The surface this antibody Fv covers on its target, a Streptomyces copper chaperone, spans two β-strands, the loops beside them and parts of the neighboring helices.

Target sequence: MSTVTTTYKVSGMTCGHCEGAVSEEISRIEGVSAVQAQAASGQVAVTSTGELDDAAVRDAVDEAGYELIGRA

Starting antibody: VH: EVQLQQSGAELVKPGASVKLSCTASGFPIDKYMIHWVKQRPEQGLEWIGRIFARFGDIKYDPKFQGKATITADTSSNTAYLQLSSLTSEDTAVYYCARGQAMKYWGQGTTLTVSS VL: DIVLTQSQKFMSTSVGDRVSVTCKASQNIFGGLAWYQQKPGQSPKALIYSATNRASGVPDRFTGSGSGTDFTLTISNVQSEDLAEYFCQQSLDTPFTFGGGTKLEIK

Predicted complex (target, then binder):
């Protein structure tokens, strides 16, 4: 089992509620074991078993109401 | 189908206030950010502010602080933009738009402030 | 405030051509840039979001590229219905800001 951590840049997170919403949606992606979202920096670190599909991460971020604007 | 239906054109006198509406179809108004954007002829697009009603999170461009009040009513699935102390500078088309990326836009409401 | 500069206010082209509209940000905005098309009397229509992602229903002749500070909207095989004004907009940080627009004319 290999794990990777990928850091994404997400725009629109302004508070602790935002971090929770983003983390919750990304955690639902198969293979994700940890999510650390920081509203102040807009960075979201995602630890997963294997490389994630960026489209799946984008869909999760969109579902939370925010925007994936790239990898950090 | 995602739609944002805005209220009809307004003709108002200087000094008055007006409340413009933006009703969502196909999604709950509080699930996504709702933005308000001002467009004047030949002056382009200006972001007024936005509300993320799910979290009670409202942000304004400082230029519109005190001029604009953004609210939302989940029971009517409608966002509102109230503009106070109207002047000729407030004559514009006002749009609402959904999402951090503003992928969905309403049809616009024309506000005319006429002495 | 993050300033977006569209240095070309007007562009003229012919049906079938390729045209590129540029947008330069005053600071790194990563991929937090959108492109809109606005025809006279209409609301803006989203073309590209997150710098490179085509919005639903947008023809594949519209392509967004760039990241950081330099962004481009490319229209290949231009069609007569592409006569419009094109705006960029940054969604990284509030207040959100728009470019001044580029009017595309079809000869």
């Amino acid at each position: 089992m290999s794990t990777v951590t990928t850091t994404y840049k997400v725009s629109g997170m302004t508070c602790g509620h935002c971090e929770g919403a983003v983390s919750e949606e990304i955690s639902r992606i198969e293979g994700v074991s940890a999510v650390q979202a920081q509203a102040a920096s807009g960075q979201v670190a995602v630890t997963s078993t294997g490389e994630l599909d960026d489209a799946a991460v984008r869909d999760a971020v969109d579902e939370a109401g925010y925007e994936l604007i790239g990898r950090a | 189908e995602v739609q944002l239906q805005q209220s009809g054109a307004e003709l108002v006198k200087p000094g008055a206030s007006v409340k413009l509406s933006c009703t969502a179809s196909g999604f709950p108004i509080d699930k996504y950010m709702i933005h308000w954007v001002k467009q004047r002829p030949e002056q382009g697009l200006e972001w007024i502010g936005r509300i993320f009603a799910r979290f009670g999170d409202i942000k304004y461009d400082p230029k519109f602080q005190g001029k604009a009040t953004i609210t939302a009513d989940t029971s009517s699935n409608t966002a509102y933009l109230q503009l106070s102390s109207l002047t000729s500078e407030d004559t514009a088309v006002y749009y609402c738009a959904r999402g951090q990326a503003m992928k969905y836009w309403g049809q616009g409401t024309t506000l005319t402030v006429s002495s | 405030d993050i300033v977006l500069t569209q240095s070309q206010k007007f562009m003229s082209t012919s049906v079938g051509d390729r045209v590129s509209v540029t947008c330069k940000a005053s600071q790194n905005i990563f991929g937090g840039l959108a492109w809109y098309q606005q025809k006279p009397g209409q609301s803006p229509k989203a073309l590209i979001y997150s710098a490179t992602n085509r919005a639903s229903g947008v023809p594949d002749r519209f392509t967004g590229s760039g990241s950081g500070t330099d962004f481009t909207l490319t229209i290949s095989n231009v069609q007569s219905e592409d006569l419009a004004e094109y705006f960029c907009q940054q969604s990284l940080d509030t207040p959100f800001t728009f470019g001044g627009g580029t009017k595309l004319e079809i000869k």

All structures and binding effects here are computed estimates, and none has been tested by experiment. Numbering is sequential along each chain rather than by an antibody scheme. Antibody residues are marked heavy-chain or light-chain, and all others belong to the target.

Q: What happens on changing light-chain serine 91 to arginine and light-chain leucine 92 to tyrosine?

A: The serine hydrogen-bonds to target Glu67 and, through its backbone, to Ser11, while the leucine grazes Lys9, Ser11 and Ile69. The pair is predicted to leave binding about the same and is not kept. Arginine forms a salt bridge with Glu67 and tyrosine rests on Lys9, but heavy-chain Gln100 trades Ser11 and Tyr66 for Asp62, perhaps cancelling any gain.

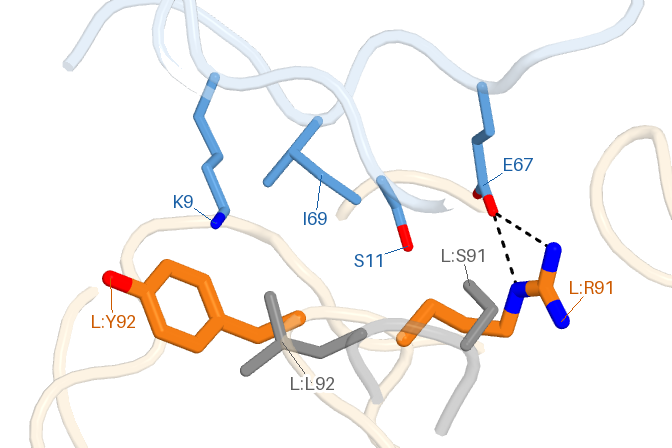
Light-chain serine 91 to arginine and leucine 92 to tyrosine, with old side chains gray, new ones orange, and target Lys9, Ser11, Glu67 and Ile69 blue. These views use one predicted model apiece and draw its polar contacts as dashes; the text follows the consensus of the predictions, so the two can differ.

Q: What about heavy-chain tyrosine 32 to lysine with light-chain phenylalanine 30 to tryptophan?

A: The tyrosine lies against target Gly65, and the phenylalanine against Lys9 and Ile69. These mutations are predicted to strengthen binding, and the variant becomes the parent sequence for the next round. Lysine makes a salt bridge with Asp62 and hydrogen-bonds to its backbone, while tryptophan covers the same partners as phenylalanine. Either the charge pairing or the broader ring may outweigh a lost salt bridge between heavy-chain Lys31 and target Glu63.

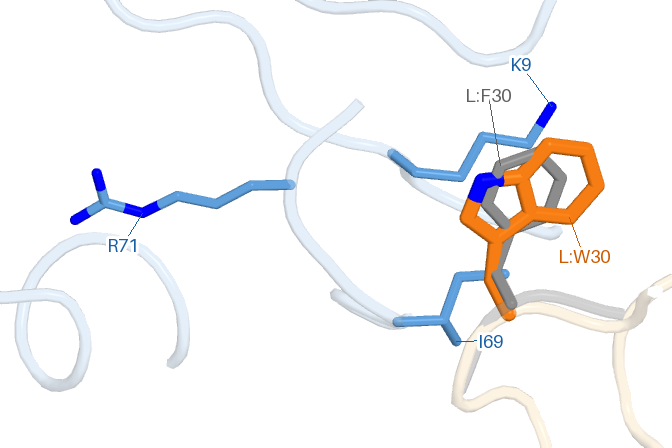
Light-chain phenylalanine 30 to tryptophan, beside target Lys9, Ile69 and Arg71.

Q: How do heavy-chain phenylalanine 52 to serine and light-chain glycine 32 to threonine fare?

A: The phenylalanine sits on target Gly65 and Tyr66, and the glycine just brushes Ile69. The combination is predicted to be severely damaging and is dropped. No reliable bound structure emerges, though lost aromatic packing and crowding near Ile69 are both plausible causes.

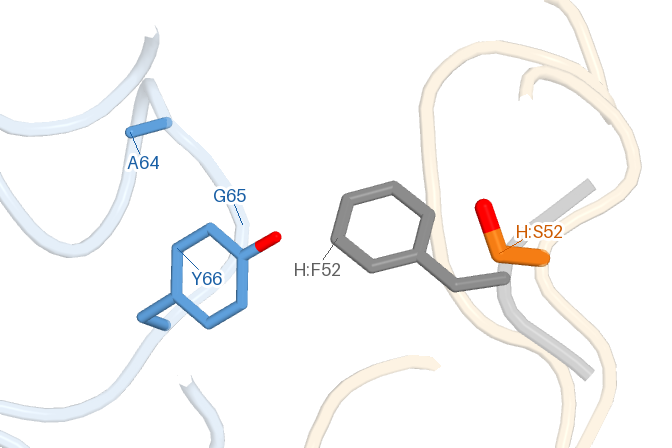
Heavy-chain phenylalanine 52 to serine, overlaid on the parent's pose near target Ala64, Gly65 and Tyr66.

Q: What follows from light-chain serine 91 to tryptophan plus light-chain leucine 92 to phenylalanine?

A: The serine bonds to target Ser11 and Glu67, with the leucine at the fringe of the interface. Affinity is expected to fall sharply, so the parent sequence stays. The variant cannot be placed with confidence. Since flexible arginine fits at this serine's position, the trouble may be rigid bulk or the loss of a partner for Glu67.

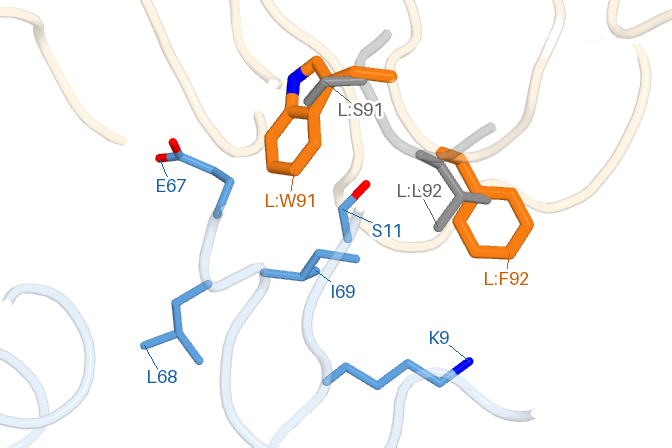
Light-chain serine 91 to tryptophan and leucine 92 to phenylalanine, near target Lys9, Ser11 and Glu67.

Q: And heavy-chain lysine 32 to histidine with heavy-chain alanine 101 to threonine?

A: The lysine pairs with target Asp62, and the alanine touches Glu67. This round is predicted to weaken binding, and neither mutation is kept. Threonine still meets Glu67, but histidine, shorter and mostly uncharged, finds no steady partner, which probably contributes. Elsewhere, light-chain Asn53 loses a hydrogen bond to Arg58 and heavy-chain Lys59 gains contact with Thr14.

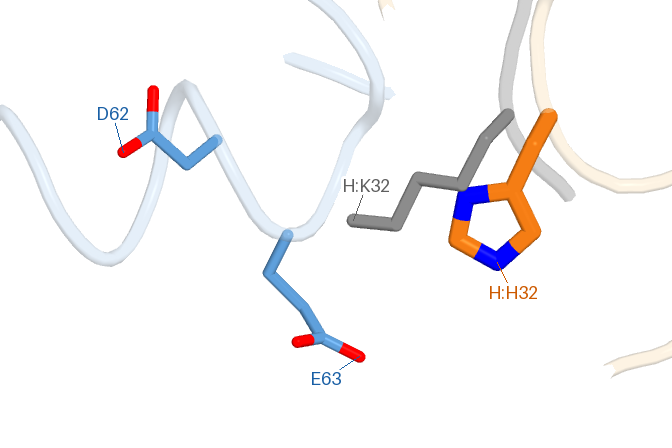
Heavy-chain lysine 32 to histidine, with target Asp62 and Glu63.

Q: What does light-chain serine 91 to threonine do alone?

A: The serine's partners are target Ser11 and Glu67. The mutation is predicted to be tolerated, without a gain, and serine stays. Threonine also carries a hydroxyl and makes the same hydrogen bonds, so its extra methyl group seems to add little.

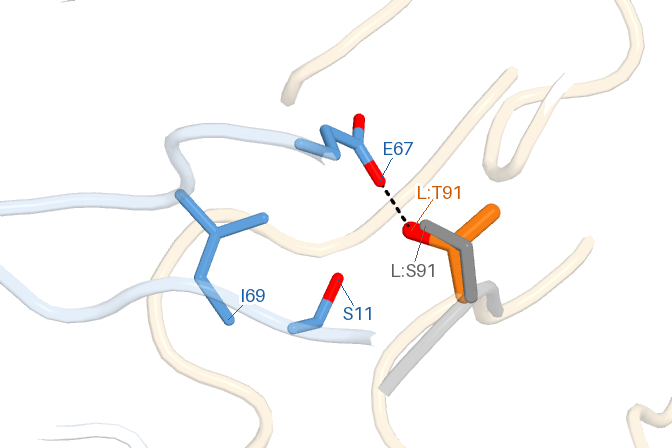
Light-chain serine 91 to threonine, with target Ser11, Glu67 and Ile69.

Q: What is the effect of light-chain serine 50 to asparagine?

A: This serine hydrogen-bonds to target Arg58, Glu67 and the backbone of Leu68. Replacing it is predicted to impair binding greatly, and the mutation is discarded. The new contacts are uncertain, but a longer amide probably cannot fit a network formed around a small hydroxyl.

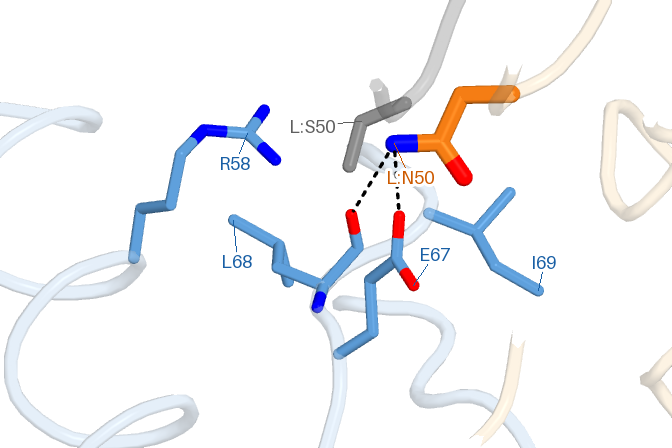
Light-chain serine 50 to asparagine, among target Arg58, Glu67, Leu68 and Ile69.

Q: How about light-chain glycine 32 to phenylalanine?

A: The glycine makes only glancing contact with target Ile69. The mutation is expected to reduce affinity drastically and is not adopted. There is no dependable model of the complex, but the ring may lack room, or the loop may need glycine's backbone freedom.

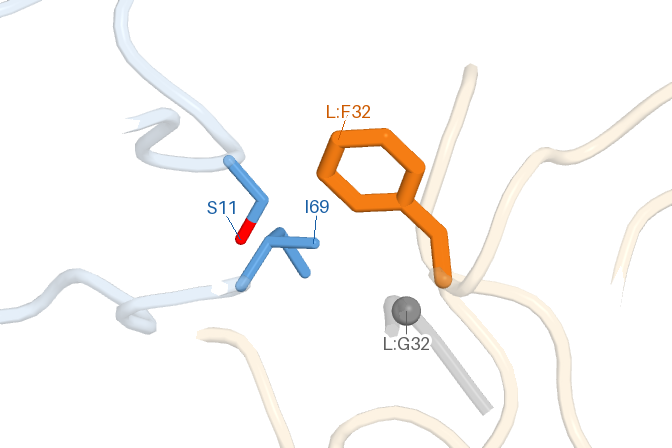
Light-chain glycine 32 to phenylalanine, near target Ser11 and Ile69.

Q: What comes of light-chain glycine 31 to methionine with light-chain asparagine 53 to isoleucine?

A: The glycine bonds backbone to backbone with target Ile69, and the asparagine touches and hydrogen-bonds to Arg58. Together the mutations are expected to enhance affinity, and both enter the parent sequence. Methionine keeps the backbone bond and lays its side chain on Ile69. Isoleucine leans on Arg58 without the hydrogen bond, and heavy-chain Ala101 loosens against Glu67. Added nonpolar contact is a likely reason, though neither mutation is tested alone.

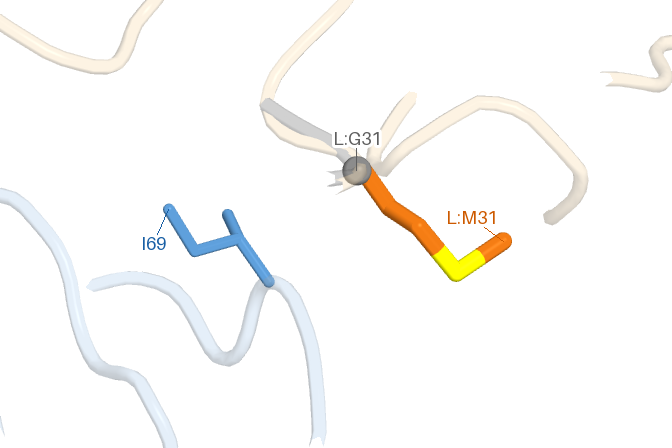
Light-chain glycine 31 to methionine, beside target Ile69.

Q: What about heavy-chain alanine 101 to glycine and light-chain glycine 32 to proline?

A: The alanine now only skims target Glu67, as the glycine does Ile69. Binding is predicted to weaken severely, leaving the parent sequence in place. No trustworthy pose is available to explain this, but proline may distort the light-chain loop.

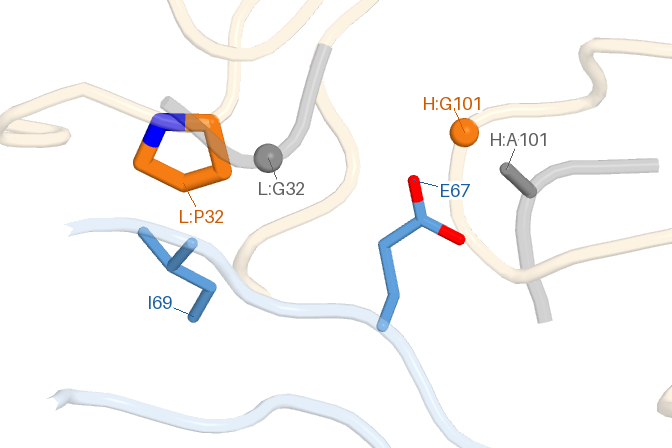
Light-chain glycine 32 to proline and heavy-chain alanine 101 to glycine, with target Glu67 and Ile69.

Q: How does the design respond to light-chain tyrosine 49 to histidine plus light-chain serine 91 to aspartate?

A: The tyrosine, a framework residue, grazes target Glu67, while the serine bonds to Glu67 and Ser11. The pair is predicted to be highly damaging and is set aside. The binding geometry is unresolved, although aspartate would plausibly repel the like charge of Glu67.

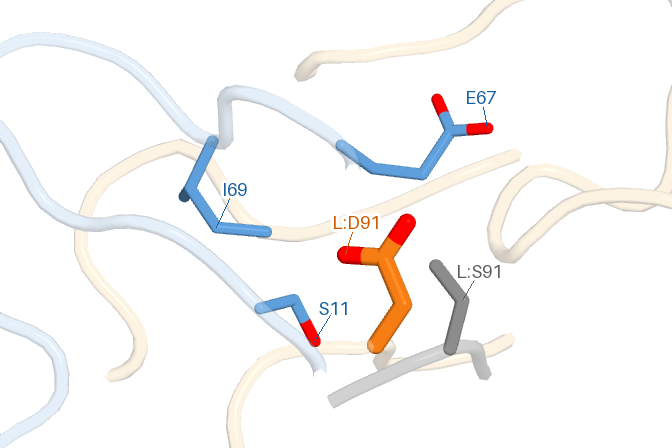
Light-chain serine 91 to aspartate, near target Ser11, Glu67 and Ile69.

Q: What happens with heavy-chain lysine 32 to tyrosine and heavy-chain glutamine 100 to asparagine?

A: Here the lysine bonds to the backbone of target Asp62, and the glutamine bonds to Ser11 while lying against Tyr66 and Glu67. The round is predicted to impair binding and is not carried forward. Tyrosine returns to Gly65, and heavy-chain Lys31 regains Glu63. Asparagine still bonds to Ser11 but loses the packing, so its shorter reach or the missing Asp62 bond could be responsible.

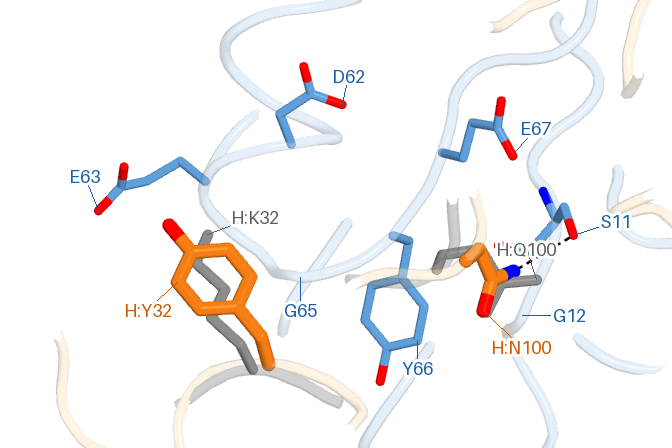
Heavy-chain glutamine 100 to asparagine and lysine 32 to tyrosine, with target Ser11, Asp62, Gly65, Tyr66 and Glu67.

Q: And heavy-chain phenylalanine 55 to tyrosine with light-chain glycine 32 to proline?

A: The phenylalanine rests on target His17 and Ala21, and the glycine lies just within reach of Ile69. A steep loss of affinity is expected, so both are dropped. Without a credible pose, the tyrosine cannot be judged, since the proline alone might account for the result.

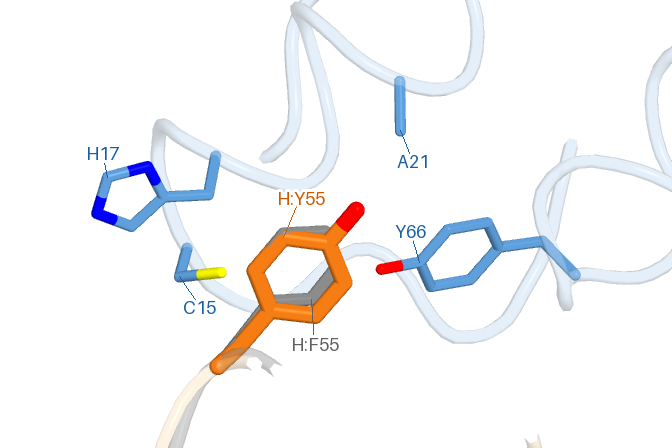
Heavy-chain phenylalanine 55 to tyrosine, overlaid on the parent's pose near target Cys15, His17, Ala21 and Tyr66.

Q: What do heavy-chain glutamine 100 to asparagine and light-chain threonine 94 to valine do together?

A: The glutamine spans target Ser11, Tyr66 and Glu67, whereas the threonine has no stable partner. The mutations are expected to reduce affinity and are not retained. Valine also stays unengaged, and asparagine holds Ser11 and Glu67 but misses Tyr66. Light-chain Trp30 loses its packing against Ile69, and light-chain Ser50 its backbone bond to Glu67. Glutamine's extra length again appears useful.

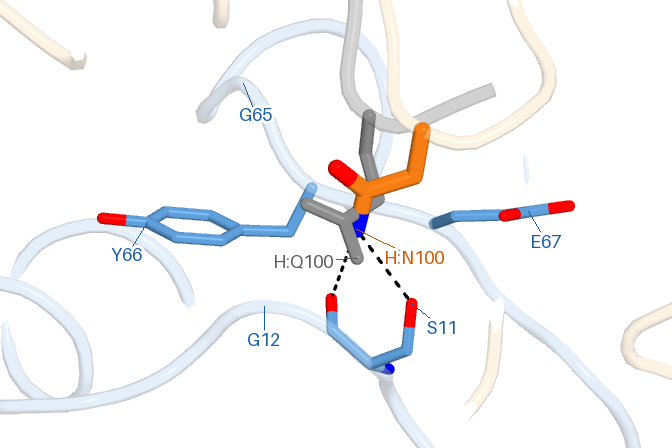
Heavy-chain glutamine 100 to asparagine, with target Ser11, Gly12, Tyr66 and Glu67.

Q: How do heavy-chain lysine 32 to arginine and light-chain glycine 32 to lysine turn out?

A: The original lysine bonds to the backbone of target Asp62, and the glycine brushes Ile69. This variant is predicted to weaken binding greatly and is rejected. Its contacts cannot be assigned. Arginine preserves the positive charge, so suspicion falls mainly on replacing the glycine.

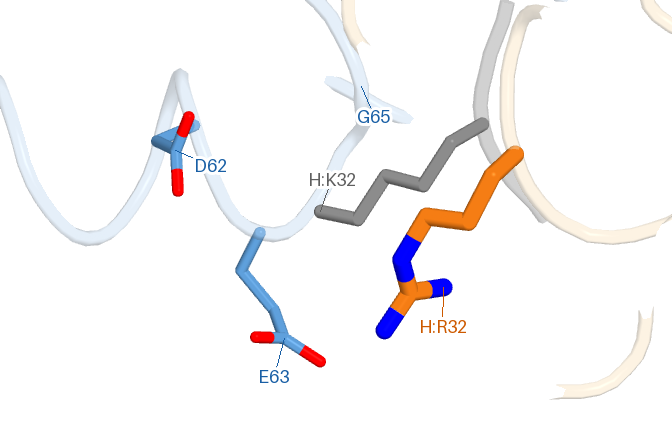
Heavy-chain lysine 32 to arginine, overlaid on the parent's pose near target Asp62, Glu63 and Gly65.

Q: What does light-chain serine 91 to threonine do in the current parent sequence?

A: The serine still bonds to target Ser11 and Glu67. Predicted binding is essentially unchanged, and serine remains. Threonine reproduces those bonds, suggesting that either small hydroxyl residue serves.

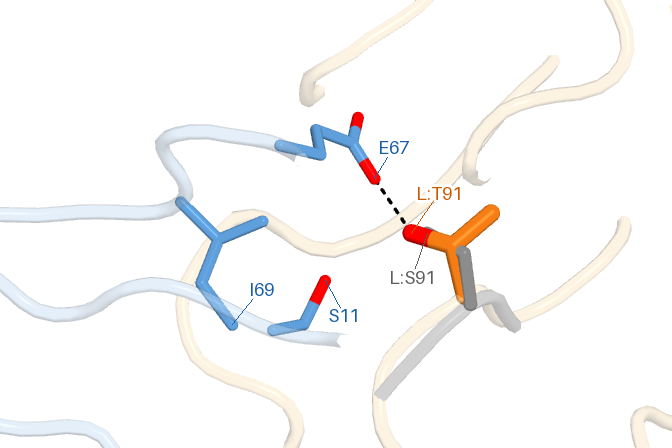
Light-chain serine 91 to threonine, beside target Ser11, Glu67 and Ile69.

Q: What is the effect of light-chain phenylalanine 96 to tyrosine?

A: The phenylalanine makes no consistent contact with the target. The mutation is predicted to improve binding and is kept. Tyrosine itself only grazes Gly12, but heavy-chain Arg50 gains a hydrogen bond to Thr14, and heavy-chain Gln100 settles against Gly12. The added hydroxyl may act indirectly, by positioning these neighbors.

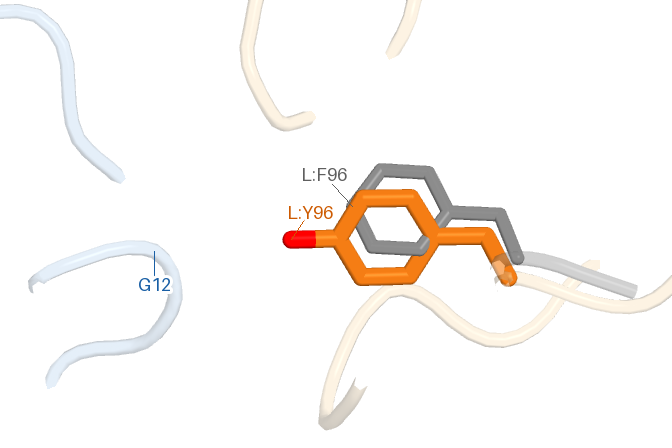
Light-chain phenylalanine 96 to tyrosine, near target Gly12.

The best design overall carries heavy-chain Lys32 and light-chain Trp30, Met31, Ile53 and Tyr96. It is predicted to bind far more strongly than the starting antibody, with moderate confidence in the modeled interface.

Final antibody: VH: EVQLQQSGAELVKPGASVKLSCTASGFPIDKKMIHWVKQRPEQGLEWIGRIFARFGDIKYDPKFQGKATITADTSSNTAYLQLSSLTSEDTAVYYCARGQAMKYWGQGTTLTVSS VL: DIVLTQSQKFMSTSVGDRVSVTCKASQNIWMGLAWYQQKPGQSPKALIYSATIRASGVPDRFTGSGSGTDFTLTISNVQSEDLAEYFCQQSLDTPYTFGGGTKLEIK

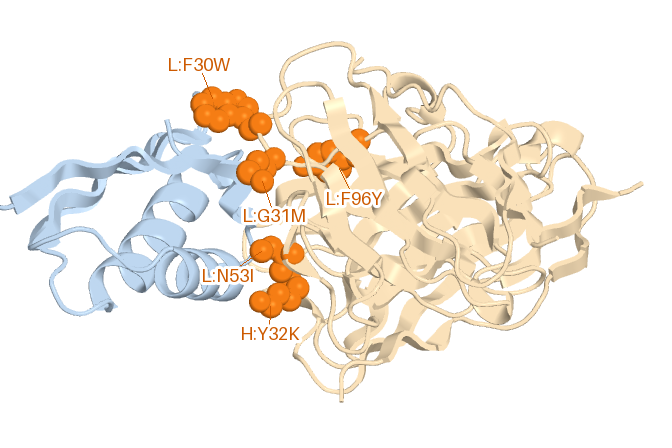
The whole final complex, with the target pale blue, the antibody pale orange and side chains that differ from the start as orange spheres.

The predictions favor a polar center around target Ser11 and Glu67, served by light-chain Ser50, a small hydroxyl residue at light-chain position 91 (arginine also appears tolerated) and the long amide of heavy-chain Gln100. Around it they favor aromatic and nonpolar packing: light-chain Trp30 and Met31 on Ile69, light-chain Ile53 on Arg58, heavy-chain Met33 and Phe52 on Tyr66, and heavy-chain Phe55 on His17 and Ala21. Target Asp62 suits lysines at heavy-chain positions 32 and 103. Target Thr14 takes hydrogen bonds from heavy-chain Arg50 and Asp57, apparently helped by light-chain Tyr96.

The predictions argue against replacing light-chain Gly32, however slight its contact, and against asparagine at light-chain position 50. On the weaker evidence of paired mutations, they also disfavor shortening heavy-chain Gln100, removing the ring of heavy-chain Phe52, and placing aspartate or tryptophan at light-chain position 91.